A methionine at the end of a helix, ringed by aromatic and leucine side chains from the binder, marked this site on 4a-hydroxytetrahydrobiopterin dehydratase from Trypanosoma.

Target sequence: MFSSISPVVETMRRCVYYCMRPQPLSFPAISRALLKLPEWRVDGNNSGIIHREFTFKDFSDAIKFMNAVAVECEAAGHHPTWENKYNKVSVRLTTHDAGNRVTQKDIDLALKMNEAFERTLTNN

Starting minibinder, 87 residues: MSKEERKKDKKLLEKYLKKLEYIIKNGKDPEKIVEIFMKMRKINEKHPEISNKYFSEYDKELEENKNDAEFTFKLYQKAMQKIIDDL

The two are predicted to dock like this:
Amino acid sequence: MFSSISPVVETMRRCVYYCMRPQPLSFPAISRALLKLPEWRVDGNNSGIIHREFTFKDFSDAIKFMNAVAVECEAAGHHPTWENKYNKVSVRLTTHDAGNRVTQKDIDLALKMNEAFERTLTNN
Amino acid sequence: MSKEERKKDKKLLEKYLKKLEYIIKNGKDPEKIVEIFMKMRKINEKHPEISNKYFSEYDKELEENKNDAEFTFKLYQKAMQKIIDDL
């Protein structure tokens, strides 16, 4: 037997969930955040995306980076669109729940990626 | 943003939160509930660093209890009060 929820209760539940989800950052806020994120840029064709390409010594380091970042993605419940080509990893971040806009989740994950990248440089 | 504009937004959020609590307690008008939530969200979008800080504190509890409307509304009330206090 499937229970029904009153329209008021269901409306409240949906509104709370929506309103507590990450809110899109303004372009000035994104610009300020990018000051702390070297090599990250707003996408030239889509202001709802920030992106960076990481270049490594070899394929092995690129994979180690992606594995380290995967741990952060699972912990945050937030995942990139990314592509590995040999010693390069191209990353694009956006938040689909915020209407494909940049949110603090994207900024926080970008910071973690930069940190993971620095670890690949110092642990070689 | 000016201190005057920030203070105005604080008072608006206080007013809307009280109105929302009243309407939900009386259980009468889903369309009015939507309207008030959206007005509050729009104000919060003007203050994303503050609002996201306090909403993110409840991310885990919200996801674990997302089907419990009364519990999650209590989370929203707690987060909104912290946002209001920080404004």

That residue, Met20, shared the target helix with Val8, Met12, Cys15, Val16 and Cys19, forming a largely nonpolar strip. All structures and binding effects described here came from prediction, not laboratory measurement. Each step edited the working design, the best binder so far; edited residues are the binder's, and those they touched are the target's.

The first step changed Asn52 to His. The asparagine had rested against Gln23 and hydrogen-bonded to its backbone. The model suggested that the edit left affinity much higher than before, and it was kept. His52 lay against Gln104 and Lys105 instead, and reaching this second, polar helix probably outweighed contacts lost elsewhere, including a hydrogen bond from binder Arg41 to the backbone of target Arg21.

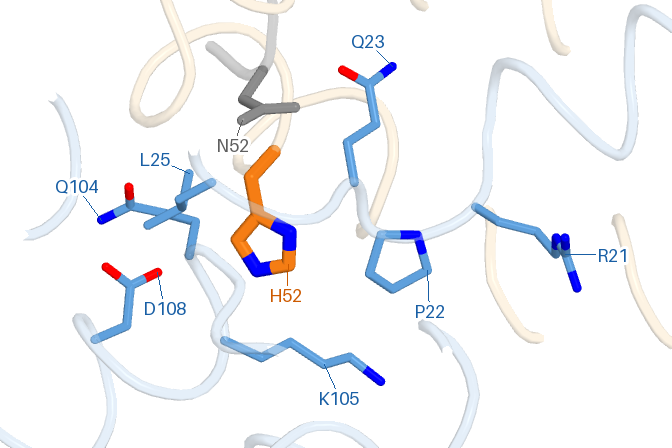
Asn52 (gray) to His (orange), with target residues in blue, including Gln23, Gln104 and Lys105. The close-ups each come from a single predicted structure, whose polar contacts are dashed; the text counts only contacts that most of the models share.

The second step combined Arg41 to Asp, Glu49 to Lys and Tyr58 to Trp. Arg41 had hydrogen-bonded to the Tyr18 backbone and touched Cys19 and Gln23, Glu49 had paired with Lys36, and Tyr58 had met Met20. These edits yielded a far looser predicted binder, which could not be placed reliably. Either charge reversal might have broken polar contacts, or tryptophan might have crowded Met20.

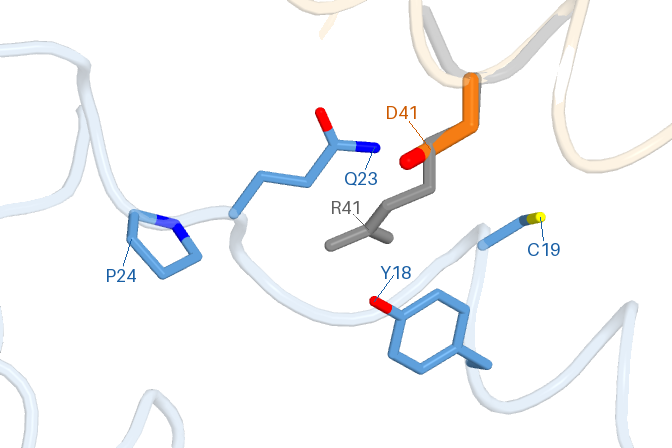
Arg41 to Asp, overlaid on the earlier pose, near target Tyr18, Cys19 and Gln23.

Next came Ile24 to Ser, Arg41 to Met and Asn44 to Leu. Ile24 had touched Met12, Arg41 had held Tyr18, and Asn44 had grazed Gln23. Checked in silico, the trio looked like a severe downgrade. No dependable complex emerged. Methionine lacks arginine's hydrogen-bonding groups, a plausible cause, although serine also removed nonpolar surface.

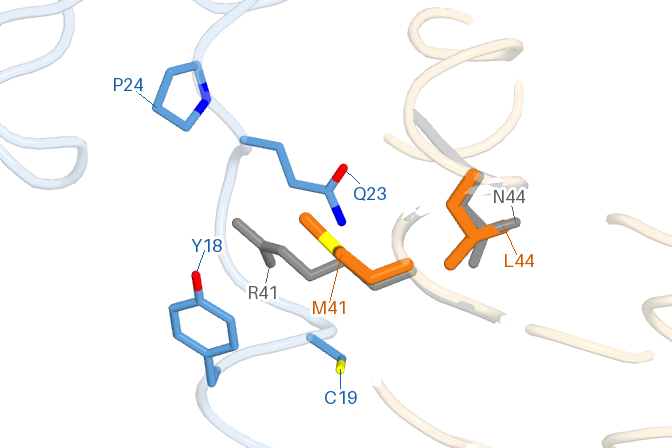
Arg41 to Met and Asn44 to Leu, overlaid on the earlier pose, near target Tyr18 and Gln23.

The fourth step changed Gly27 to Asn, in a loop that had just reached Val8. Next to the working design, the variant was predicted to bind about equally well, and was not kept. Asn27 made fuller contact with Val8, but a polar amide presumably gained little from a nonpolar partner.

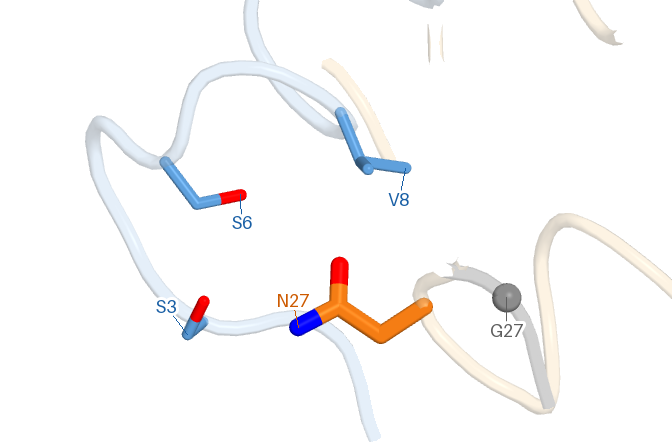
Gly27 to Asn, near target Ser3, Ser6 and Val8.

The fifth step joined Glu45 to Gln, His52 to Ser and Lys66 to Glu. Glu45 had brushed Gln23, His52 had met Gln104 and Lys105, and Lys66 had leaned on Tyr17. Together the edits boosted predicted affinity, and all were carried forward. Ser52 touched only Gln104, while the other two kept their partners. Binder Arg41 exchanged its bond to the target backbone for hydrogen bonds to the Tyr18 and Gln23 side chains. Binder Ile33 regained target Thr11, though binder Glu63 lost its bond to target Tyr17. The rearrangement may have helped, but no single edit could be credited.

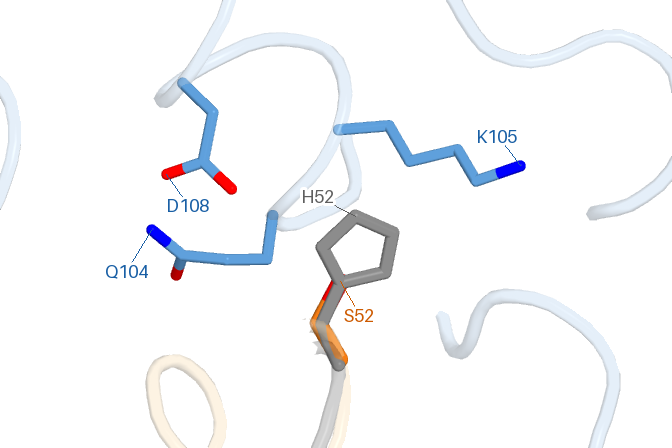
His52 to Ser, near target Gln104, Lys105 and Asp108.

Gln45 to Asn, Phe55 to Met and Tyr76 to Lys followed. Gln45 had skimmed Gln23, both rings had flanked Met20, and Tyr76 had also covered Val16. Set against the working design, the variant proved far inferior in computed binding. Its placement was uncertain, but replacing rings with a flexible chain and a charge probably spoiled the nonpolar enclosure of Met20.

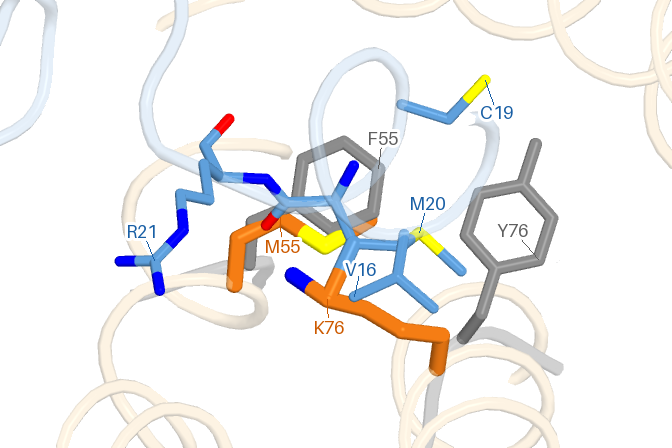
Tyr76 to Lys and Phe55 to Met, near target Val16 and Met20.

The seventh step made Ile24 to Leu, Pro30 to Trp and Ser56 to Asp. Ile24 had touched Met12, Pro30 had sat against Pro7, Val8 and Thr11, and Ser56 had grazed Lys105. The model suggested that affinity ended lower than before. Leu24 and Asp56 kept their partners, but Trp30 retained only Val8, and binder Ile33 lost target Val8 and Thr11. The bulky indole may have lifted this end of the binder's second helix.

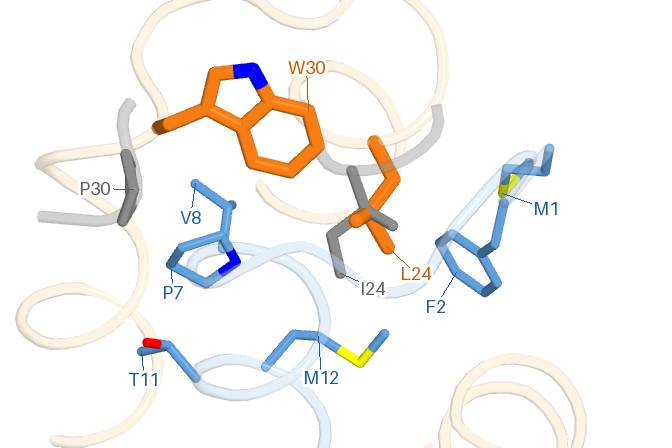
Pro30 to Trp and Ile24 to Leu, near target Pro7, Val8, Thr11 and Met12.

Pro30 to Ala then altered the same contact with Pro7, Val8 and Thr11. Applied alone, it yielded a predicted binder roughly equivalent to the working design, so proline stayed. Ala30 gave up Pro7, and binder Ile33 again left target Val8 and Thr11, suggesting that those losses alone did not explain the previous result.

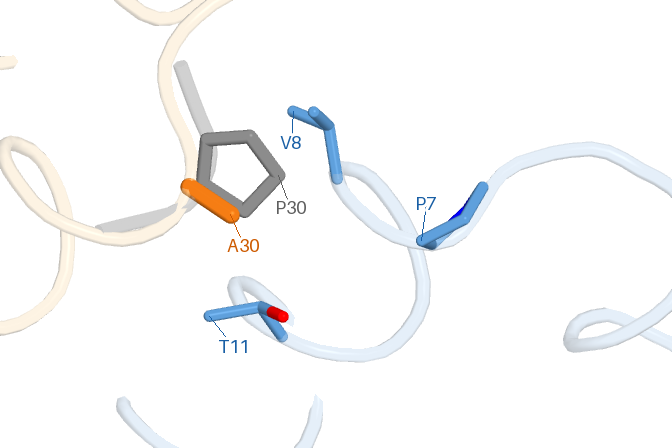
Pro30 to Ala, near target Pro7, Val8 and Thr11.

The ninth step combined Phe37 to Met, Pro48 to His and Phe55 to Tyr. Phe37 had spanned Cys15, Val16 and Cys19, Pro48 had met Leu25 and Gln104, and Phe55 had bordered Met20. In silico, this looked like a major downgrade. Met37 lost Cys19, although His48 added a hydrogen bond to Gln104 and Tyr55 kept Met20. Losing the broad ring at position 37 was a plausible cause, though not tested alone.

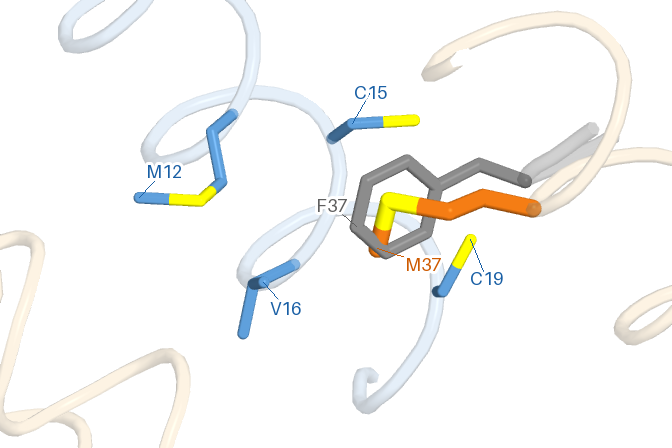
Phe37 to Met, near target Cys15, Val16 and Cys19.

The tenth step changed Ile24 to Val, where the binder's first helix met Met12. Beside the working design, the variant was expected to bind about as well, and isoleucine stayed. Valine still reached Met12, so the extra carbon apparently mattered little.

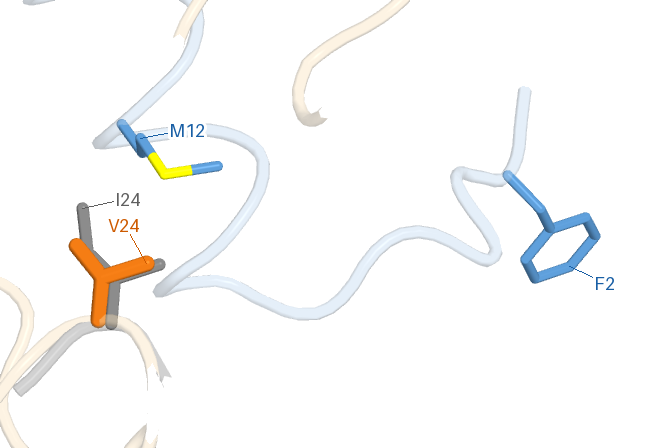
Ile24 to Val, near target Phe2 and Met12.

Lys28 to Thr, Ser52 to Leu and Phe73 to Ile came next. Lys28 had skirted Val8, Ser52 had touched Gln104, and Phe73 had bridged Met12 and Val16. The edits badly compromised predicted affinity. Thr28 remained marginal, Leu52 added Lys105, and Ile73 lost Val16. Other binder side chains gathered on target Met12, while binder Asp59 lost a salt bridge to target Arg21. Both thinner cover of Val16 and the broken ion pair may have contributed.

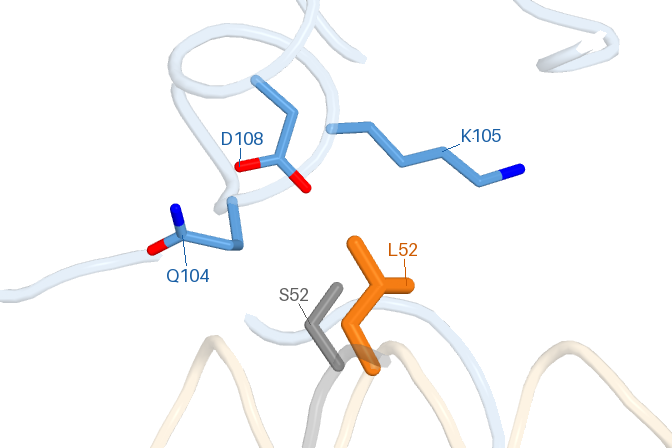
Ser52 to Leu, near target Gln104, Lys105 and Asp108.

The twelfth step repeated Gly27 to Asn, at the fringe of Val8. Compared with the working design, its computed binding was practically indistinguishable, and glycine stayed. Asn27 again settled on Val8, apparently to little effect.

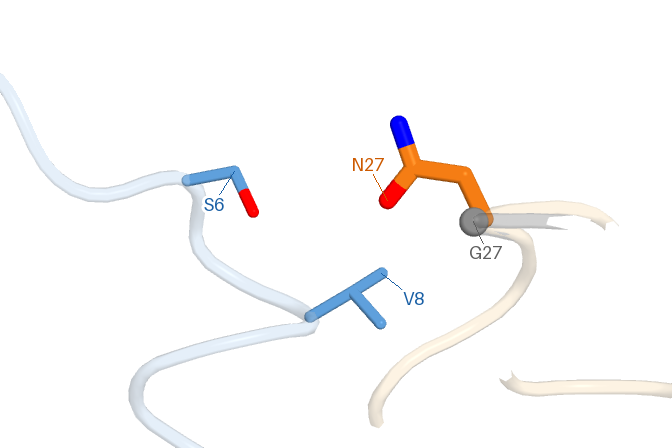
Gly27 to Asn, near target Ser6 and Val8.

The thirteenth step made Ala69 to Lys, Glu70 to Asp and Tyr76 to Gln in the binder's fourth helix. Ala69 had touched Arg13, Glu70 had brushed Met12, and Tyr76 had covered Val16 and Met20. The model put affinity far lower than before and offered no trustworthy arrangement. Lysine might have repelled Arg13, and glutamine probably could not replace the ring's broad surface.

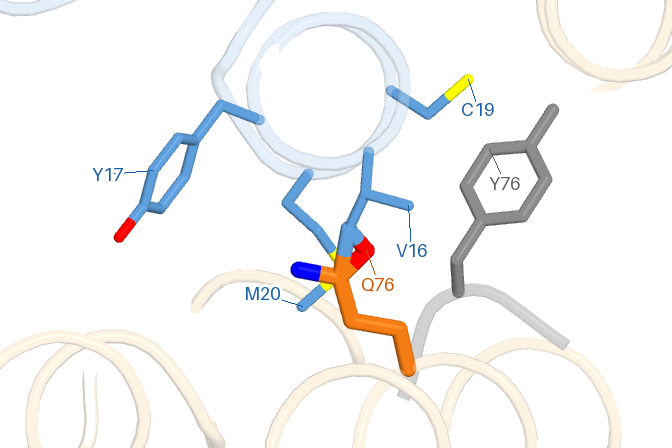
Tyr76 to Gln, near target Val16, Tyr17 and Met20.

Glu49 to Tyr, Leu75 to Ile and Tyr76 to Met followed. Glu49 had lain at the edge of Lys36 and Gln104, Leu75 against Met20, and Tyr76 against Val16 and Met20. The edits yielded a much looser predicted binder, with no well-defined position on the target. Because the replacements at 75 and 76 were nonpolar, shape may have mattered as well as hydrophobicity, though Tyr49 could also have been responsible.

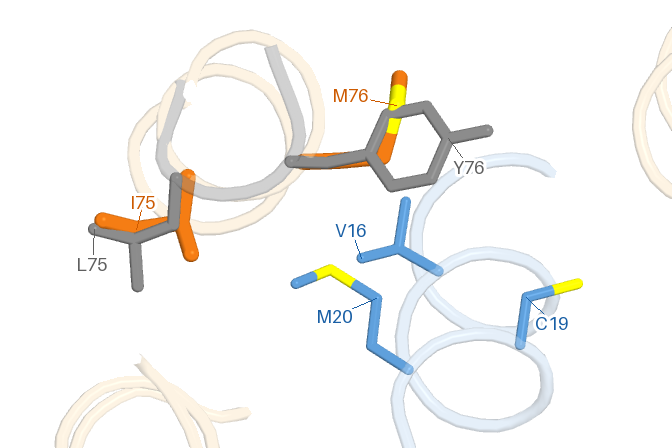
Tyr76 to Met and Leu75 to Ile, near target Val16 and Met20.

The fifteenth step tried Ser52 to Leu alone, where serine had touched Gln104. Checked computationally, it looked like a downgrade. Leu52 reached both Gln104 and Lys105, but binder Asp59 lost its salt bridges to target Arg21 and Lys105. Histidine had done well against the same partners, so leucine's nonpolar character seemed a likelier problem than size alone.

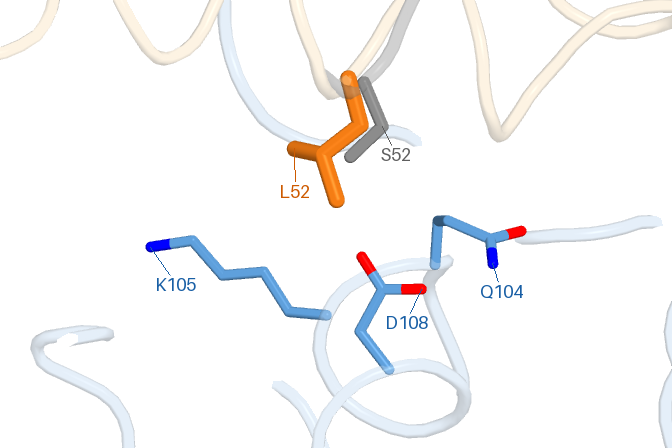
Ser52 to Leu, beside target Gln104, Lys105 and Asp108.

The sixteenth step combined Lys28 to Leu, Pro30 to Ala and Thr72 to Met. Lys28 had grazed Val8, Pro30 had met Pro7, Val8 and Thr11, and Thr72 had scarcely reached Val16 and Met20. Next to the working design, the variant was predicted to bind about equally well, and was set aside. Leu28 stayed peripheral, Ala30 lost Pro7, and Met72 lay across Arg13, Val16 and Tyr17. Losses elsewhere, including the salt bridge from binder Asp59 to target Arg21, may have offset that gain.

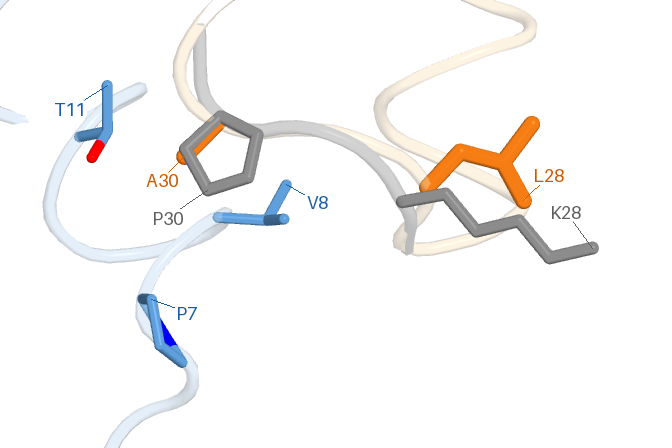
Pro30 to Ala and Lys28 to Leu, near target Pro7, Val8 and Thr11.

The best design overall came from the fifth step. It differed from the start by Glu45 to Gln, Asn52 to Ser and Lys66 to Glu, and was predicted to bind far better, through a confidently modelled interface.

Final sequence: MSKEERKKDKKLLEKYLKKLEYIIKNGKDPEKIVEIFMKMRKINQKHPEISSKYFSEYDKELEENENDAEFTFKLYQKAMQKIIDDL

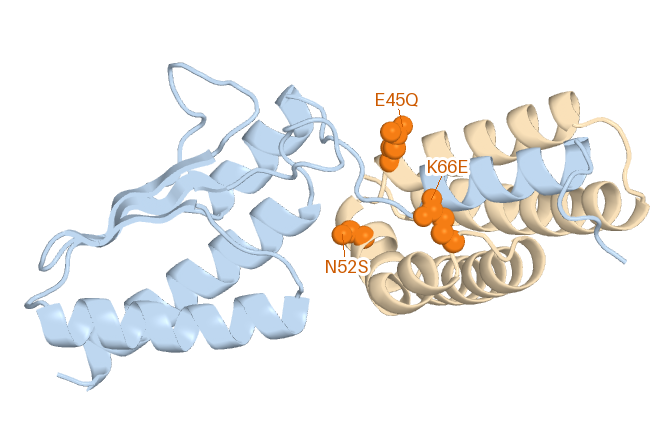
The final complex, with the target pale blue, the binder pale orange and the changed side chains as orange spheres.

The predictions favored a binder that covered the target's nonpolar helix with rings: Phe37 over target Cys15, Val16 and Cys19, Phe73 over target Met12 and Val16, and Phe55, Tyr58 and Tyr76, joined by Leu62 and Leu75, around target Met20. At the polar border they favored binder Arg41 hydrogen-bonding to target Tyr18 and Gln23, binder Asp59 pairing with target Arg21 and Lys105, and serine or histidine at position 52 facing target Gln104. Binder positions 24, 27 and 30 tolerated modest changes.

The predictions argued directly against leucine at binder position 52. They also disfavored tryptophan at 30 and the tested replacements of binder Phe37, Arg41, Phe55, Phe73 and Tyr76, although those warnings rested on combined edits.